The starting design is a nanobody of 120 residues, modelled against a maleylpyruvate isomerase N-terminal domain-containing protein from Actinomycetes.

Target sequence: MTHTAAGYAAAVDRLDLLTQRFASAAERVSDWGAPVPACPRWTARKLVVHLGLIHAWAASAIGASHAPPEAQFDLGDAPLPTWYRARAGELIATLRASAPDSTAWTLWGERVAAFWARRQGHETIVHTFDLAQSLGAGAGEPRADLWSVPEDLALDGIREVVEGFYPRQVRLGRSAGLPGVVRIEVRTDDGALLATLDVPARDGSSDGPLLGTLRGSASQLYLGLWGRAPLPGADAELAEAIHAARLTP

Starting nanobody sequence: ELQLVESGGGLVQAGGSLTVSCAASGDILTIVTEGWSRQAPGKERELVAEIRDDDRTNYADTVKGRFTISRDNAKNTLYLQMNSLKPEDTAMYYCAAATPVSRYFGYSHWGQGTQVTVSG

Residues are numbered sequentially along each chain, not by an antibody scheme. All structures and binding effects here are predictions, and experiments might show something different.

All three of the binder's variable loops meet the target. In CDR1, Leu29 lies against the target's Arg45, Lys46, Val49 and Phe73. CDR2 reaches the target loop from Cys39 to Trp42, and its Glu50 forms a salt bridge with target Arg246. In CDR3, Pro100, Val101, Tyr104 and Phe105 cover a largely nonpolar target surface that includes Ile54, Trp57, Trp105, Leu107 and Phe165.

Each new design is made from the running best, initially this starting nanobody, and its substitutions are carried forward only if it is predicted to bind better.

## Design 1: position 55

With isoleucine in place of Asp55 in CDR2, the binder's predicted affinity for the target stays about where it was. Both side chains rest against target Pro40, which seems to accept a charged or a nonpolar neighbour. New contacts appear elsewhere, including a hydrogen bond from binder Arg52 to the backbone of target Thr248, but they bring no clear benefit.

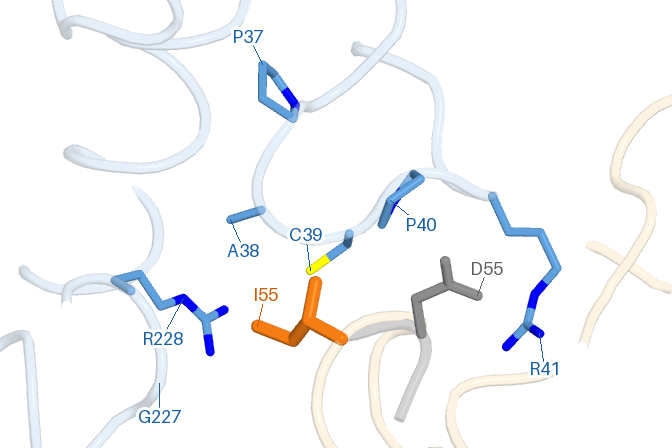
Isoleucine in place of binder Asp55, with the old side chain gray, the new one orange and target residues, including Cys39, Pro40 and Arg41, blue. Only one of the repeated predictions is pictured each time, with dashes for its possible hydrogen bonds; only those that persist from model to model count as bonds in the text.

## Design 2: positions 31 and 56

The binder bearing threonine in place of Ile31 and histidine in place of Arg56 is predicted to perform like the running best. Binder residue 31 hydrogen-bonds to target Lys46 through its backbone, so the bond can survive a change of side chain. The new histidine lies against target His243, as the arginine does.

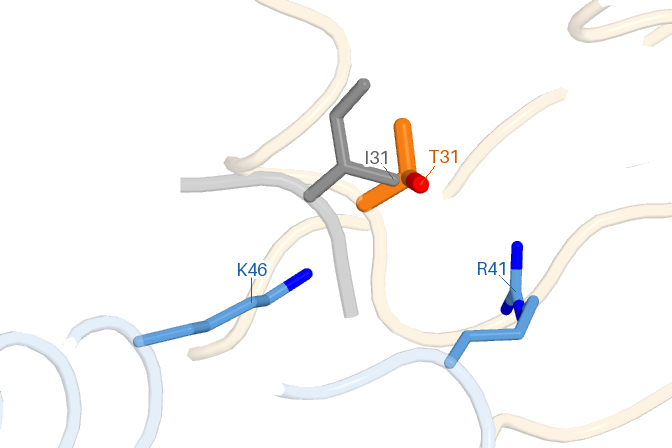
Threonine in place of binder Ile31, shown with target Arg41 and Lys46.

## Design 3: position 32

With phenylalanine in place of Val32 in CDR1, modelled binding is on par with that of the running best. Either residue contacts target Trp42. There appears to be room for an aromatic ring here, but the extra nonpolar surface earns no evident reward.

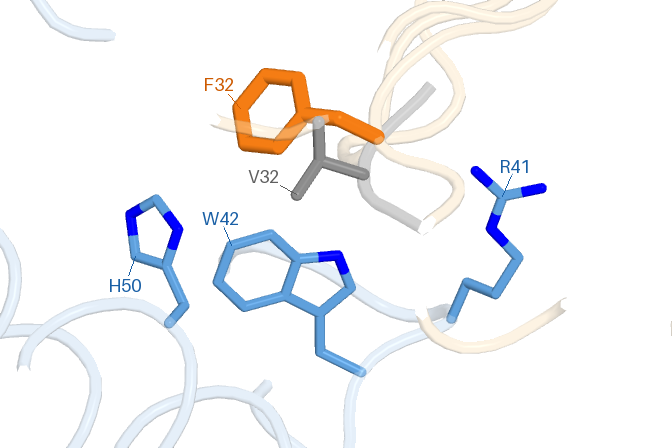
Phenylalanine in place of binder Val32, shown with target Arg41, Trp42 and His50.

## Design 4: positions 54 and 104

Tryptophan in place of the binder's Asp54, together with threonine in place of its Tyr104, gives a large predicted regression from the running best. Asp54 only grazes the target, whereas Tyr104 sits among target Trp57, Leu107, Phe165 and Pro249. The altered binder cannot be placed reliably, so its contacts are unknown. Threonine is probably too small to fill the space left by the ring, although the bulky tryptophan could also be responsible.

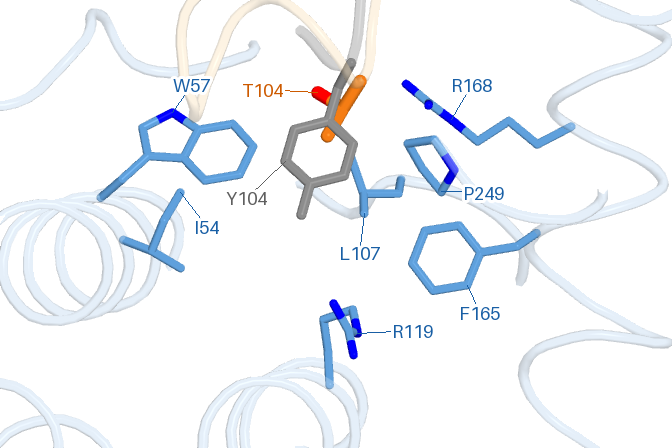
Threonine in place of binder Tyr104, with target residues including Trp57, Leu107, Phe165 and Pro249.

## Design 5: positions 56 and 106

With serine in place of both Arg56 and Gly106, the binder's predicted affinity falls. Ser56 loses the arginine's contact with target His243, while binder residue 106 only brushes target Arg174 in either form. The short serine may not reach far enough at 56, or CDR3 may need glycine's backbone freedom at 106. This design cannot separate the two.

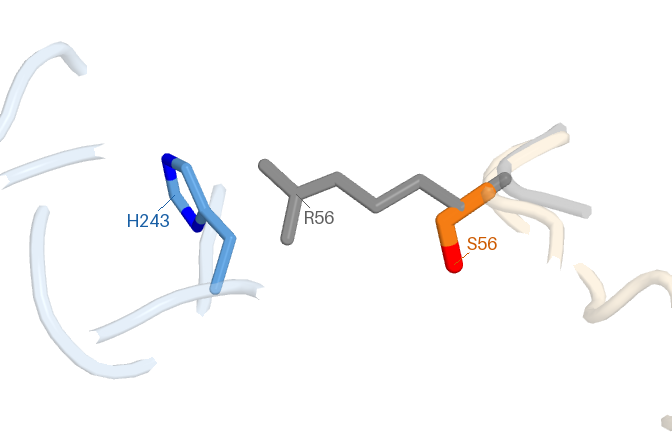
Serine in place of binder Arg56, shown with target His243.

## Design 6: positions 55 and 105

The binder bearing arginine in place of Asp55 and histidine in place of Phe105 is predicted to underperform the running best by a wide margin. Arg55 keeps the contact with target Pro40 and adds a hydrogen bond to the backbone of target Pro37. Phe105 spans the target's Trp57 and Trp105, but histidine retains only Trp105, and binder Val101 loses its backbone hydrogen bond to target Glu70. A smaller, more polar ring plausibly suits the tryptophans less well, though a cost from Arg55 is not excluded.

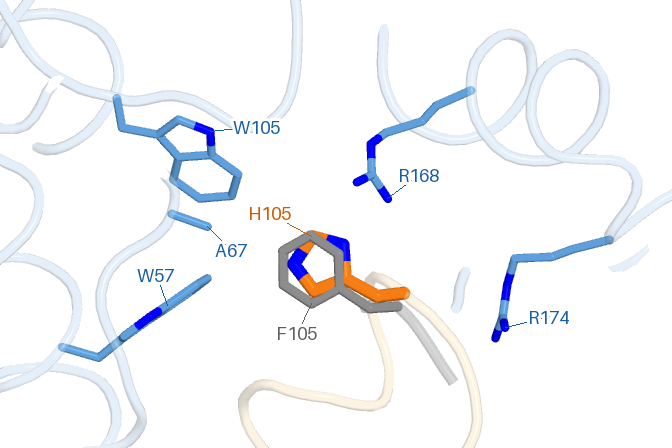
Histidine in place of binder Phe105, with target residues including Trp57, Ala67 and Trp105.

## Design 7: positions 103 and 104

With asparagine in place of Arg103 and aspartate in place of Tyr104, the nanobody's computed binding is far worse than that of the running best. The original residues make backbone hydrogen bonds to target Arg174 and Arg168, respectively, and no dependable arrangement emerges for their replacements. Burying a charge in the tyrosine's nonpolar surroundings would be costly, which is a likely explanation, but losing the arginine may matter too.

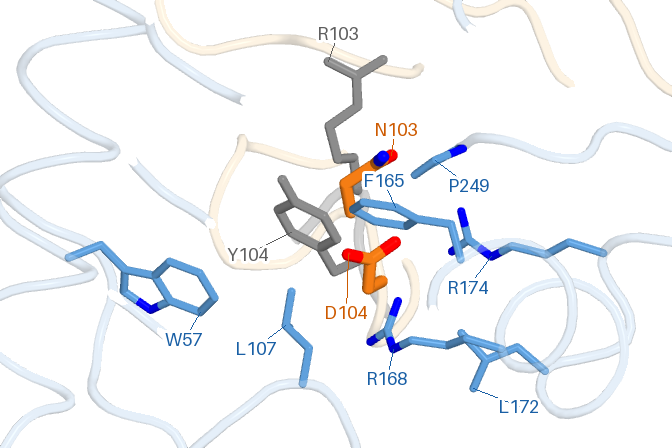
Asparagine in place of binder Arg103 and aspartate in place of Tyr104, with target residues including Trp57, Phe165, Arg168 and Arg174.

## Design 8: position 105

Glutamine in place of the binder's Phe105 is a large predicted regression from the running best, and it leaves the binder's position on the target uncertain. Because this substitution stands alone, the loss can be assigned to position 105. Glutamine is flexible and polar, and presumably cannot replace a flat, hydrophobic ring against target Trp57 and Trp105. The result with histidine fits the same reading.

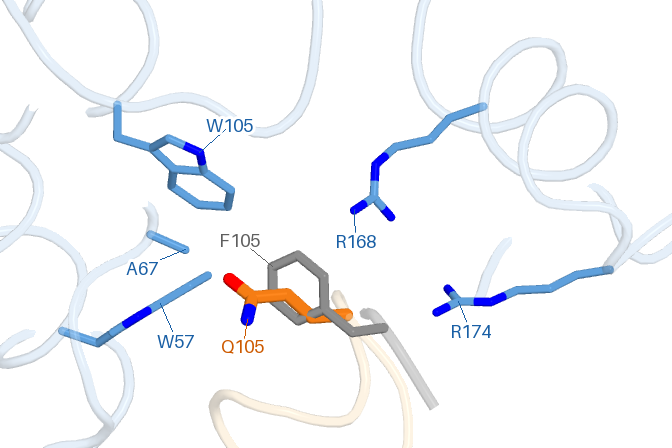
Glutamine in place of binder Phe105, with target residues including Trp57 and Trp105.

## Design 9: position 50

With aspartate in place of Glu50, the binder's expected affinity is essentially unchanged. The shorter acid still forms the salt bridge with target Arg246, perhaps because the long arginine side chain can adjust to meet it. Since both residues are negative, this shows tolerance of length without showing what the charge is worth.

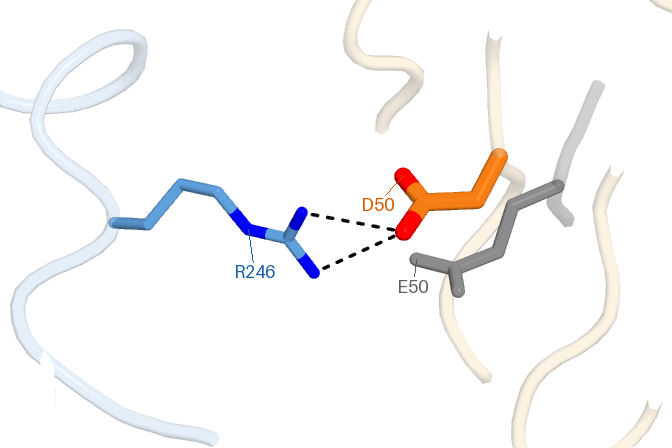
Aspartate in place of binder Glu50, shown with target Arg246.

## Design 10: position 30

The binder bearing isoleucine in place of Thr30 in CDR1 is predicted to outperform the running best. Direct contacts do not explain this: the threonine only skims target Leu53 and Phe73, and the isoleucine has no consistent partner.

The gains lie elsewhere. Binder Val32 makes a backbone hydrogen bond to target Arg41, binder Asn58 meets target Arg246, and binder Arg103 hydrogen-bonds to the backbone of target Pro249. The substitution may alter how the nanobody settles on the surface. Ile30 is carried forward in the new running best.

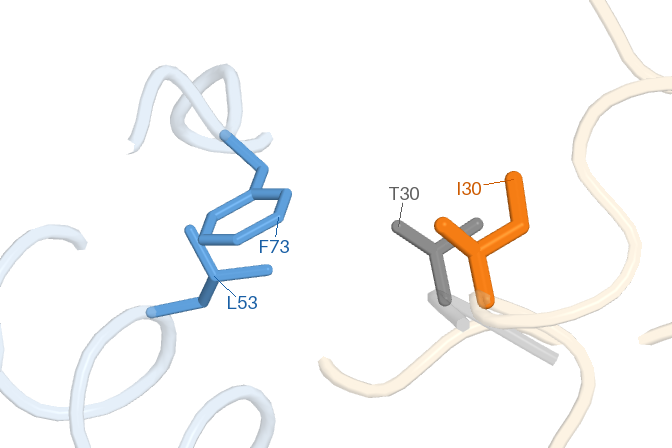
Isoleucine in place of binder Thr30, shown with target Leu53 and Phe73.

## Design 11: positions 28 and 99

With aspartate in place of Ile28 and arginine in place of Thr99, the nanobody's modelled binding is worse than that of the running best. Arg99 trades a hydrogen bond to target Glu70 for a salt bridge, and binder residue 28 stays at the fringe of the interface. In CDR1, Ile30 gains contacts, but Ile31 and Val32 lose their backbone hydrogen bonds to target Lys46 and Arg41. Either substitution could be at fault, and a new salt bridge is evidently no guarantee of a better design.

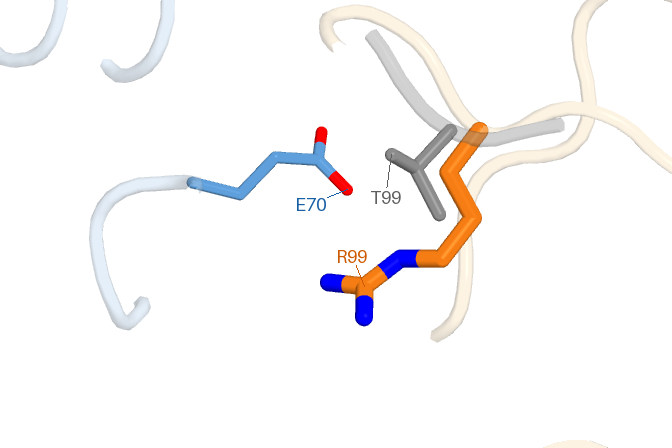
Arginine in place of binder Thr99, shown with target Glu70.

## Design 12: positions 29 and 56

Glutamine in place of both Leu29 and Arg56 of the binder brings no real predicted change from the running best. Gln29 no longer lies closely against target Lys46 but keeps the backbone hydrogen bond to it. Gln56 gives up the arginine's hydrogen bond to target His243 and only just reaches that residue. Close contact with His243 therefore looks dispensable, which cautions against blaming its loss alone for the result in design 5.

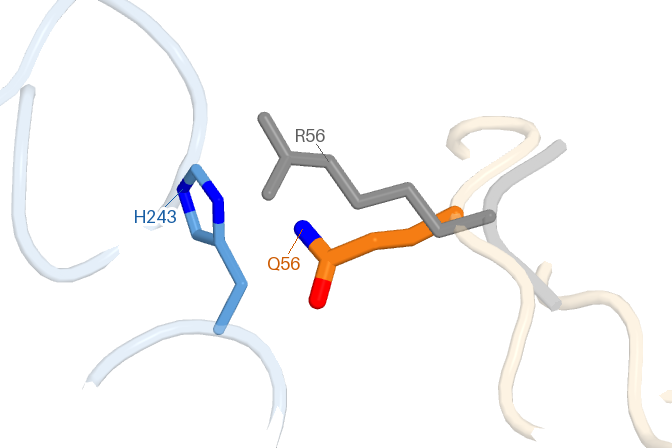
Glutamine in place of binder Arg56, shown with target His243.

## Design 13: position 58

With glutamine in place of Asn58, the binder's predicted affinity stays about level. The longer amide remains against target Arg246 and adds a hydrogen bond to it, while binder Asp55 gains a salt bridge with target Arg41. Polar groups must shed water to pair up, which may be why these additions bring so little.

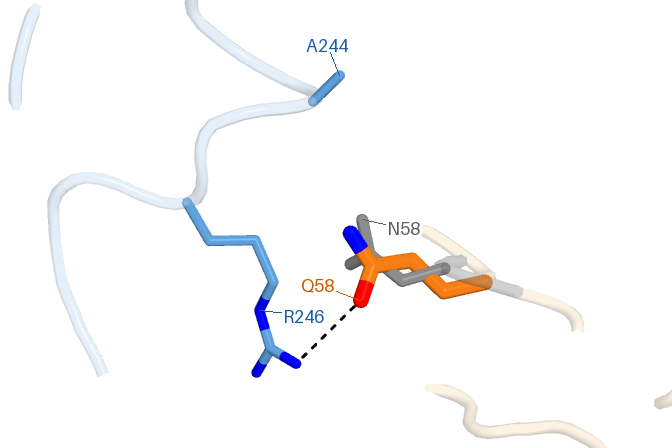
Glutamine in place of binder Asn58, shown with target Ala244 and Arg246.

## Design 14: positions 101 and 105

The binder bearing leucine in place of Val101 and methionine in place of Phe105 is predicted to fall far short of the running best. Val101 fits against target Trp57 and Glu70, and Phe105 against target Trp57, Ala67 and Trp105. With the replacements, no trustworthy model of the complex emerges. Both are hydrophobic, so nonpolar character alone appears insufficient, and shape probably matters at one or both positions.

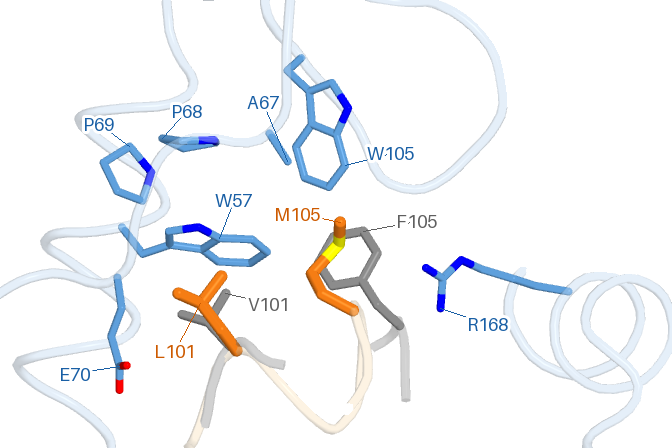
Leucine in place of binder Val101 and methionine in place of Phe105, with target residues including Trp57, Ala67, Glu70 and Trp105.

## Design 15: positions 53 and 54

With serine in place of Asp53 and asparagine in place of Asp54, the nanobody's predicted binding is better than that of the running best. Local contact becomes lighter: Asp53 rests against target Cys39 and Trp42, whereas Ser53 merely brushes that loop, and binder residue 54 remains peripheral.

Meanwhile, binder Ile30 settles against target Trp42, Val49 and His50. Binder Ile31 and Val32 lose their backbone hydrogen bonds to target Lys46 and Arg41, and Val32 leaves Trp42. A similar CDR1 shift accompanies the loss in design 11, so it is unlikely to be the whole explanation. Removing adjacent negative charges that form no salt bridge with the target may lower the cost of bringing CDR2 up to it. Neither substitution can be credited alone, and both join Ile30 in the running best.

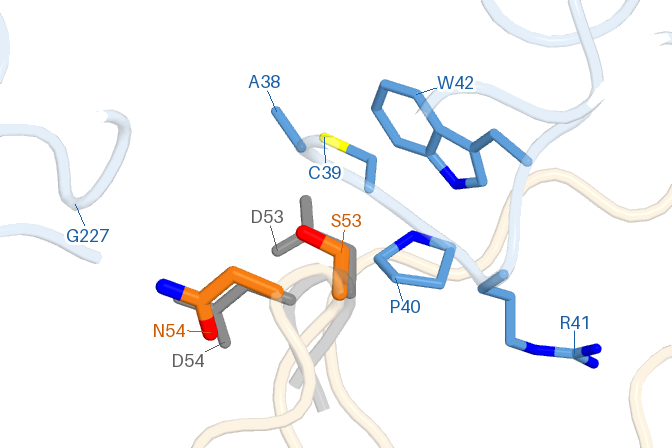
Serine in place of binder Asp53 and asparagine in place of Asp54, with target residues including Cys39, Pro40, Arg41 and Trp42.

## Design 16: positions 53 and 104

Arginine in place of the binder's Ser53, with alanine in place of its Tyr104, is a large computed step back from the running best. The binder has no reliable placement. Alanine removes the ring that contacts target Trp57, Leu107, Phe165 and Pro249, probably leaving a gap. The arginine could also hurt, by bringing bulk and positive charge near target Arg41.

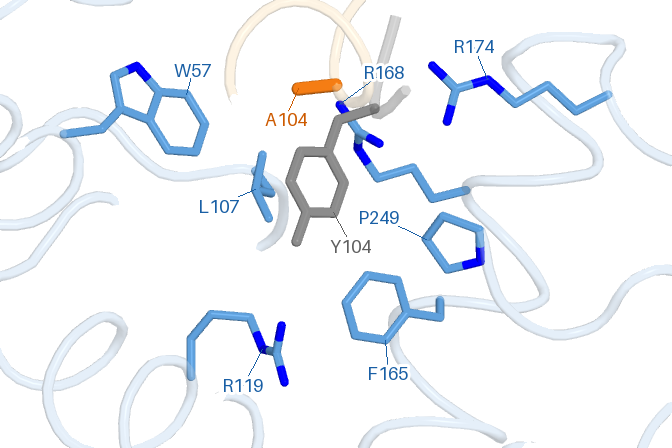
Alanine in place of binder Tyr104, with target residues including Trp57, Leu107, Phe165 and Pro249.

## Design 17: positions 100 and 105

With threonine in place of Pro100 and proline in place of Phe105, the binder's predicted affinity falls steeply. Pro100 originally lies against target His50 and Ile54, and Phe105 against target Trp57, Ala67 and Trp105. The new complex is too uncertain for its contacts to be read. Losing the aromatic ring may be enough, and removing one proline while adding another could also reshape CDR3.

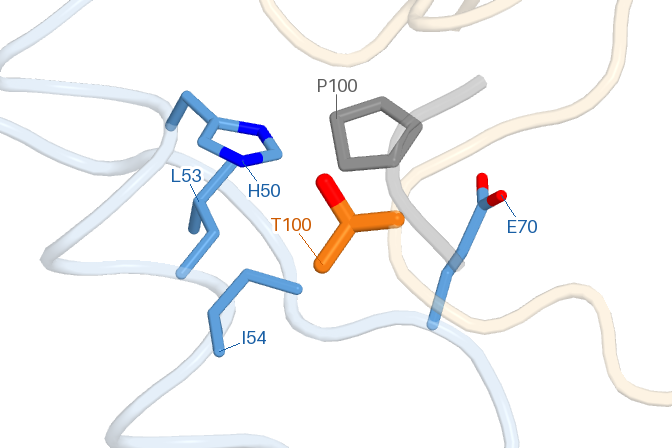
Threonine in place of binder Pro100, shown with target His50, Leu53, Ile54 and Glu70.

## The resulting nanobody

The best overall is design 15, which carries isoleucine in place of Thr30, serine in place of Asp53 and asparagine in place of Asp54. It is predicted to bind far better than the starting design, and its interface is modelled with confidence.

Final nanobody sequence: ELQLVESGGGLVQAGGSLTVSCAASGDILIIVTEGWSRQAPGKERELVAEIRSNDRTNYADTVKGRFTISRDNAKNTLYLQMNSLKPEDTAMYYCAAATPVSRYFGYSHWGQGTQVTVSG

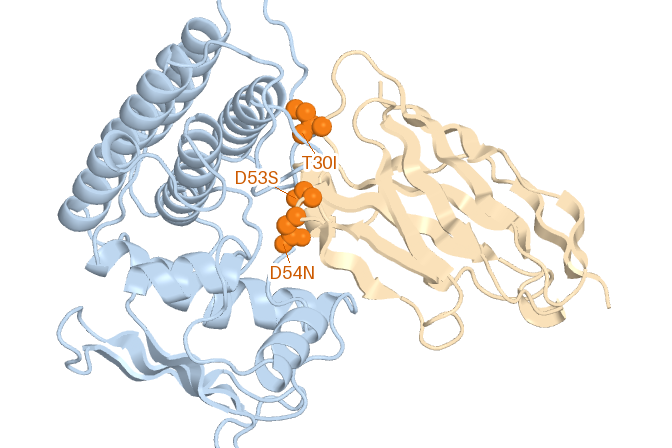
The whole final complex, with the target pale blue, the binder pale orange and the substituted side chains of Ile30, Ser53 and Asn54 as orange spheres.

## What this target wants

The predictions favor keeping the CDR3 core that surrounds target Trp57. The clearest case is binder Phe105, where glutamine alone is very damaging and no design with another residue there comes close. Binder Tyr104 also appears to need its large aromatic ring, although every replacement comes with a second substitution. Compact, nonpolar Pro100 and Val101 are best retained too, on weaker evidence, since each changes only alongside Phe105.

Outside this core, the predictions favor hydrophobic isoleucine at binder position 30, which ends up against target Trp42, Lys46, Val49 and His50, and the small, neutral pair Ser53 and Asn54 beside the target loop around Pro40. Either acid at binder position 50 can pair with target Arg246. Binder positions 29, 31, 32, 55, 56 and 58 each accept some change without predicted gain.

The main thing to avoid is replacing binder Tyr104 or Phe105 with a smaller, more polar or nonaromatic side chain, a feature of every large predicted loss. Extra hydrogen bonds and salt bridges do not reliably improve predicted binding, and are no reason to give up the fit of those rings.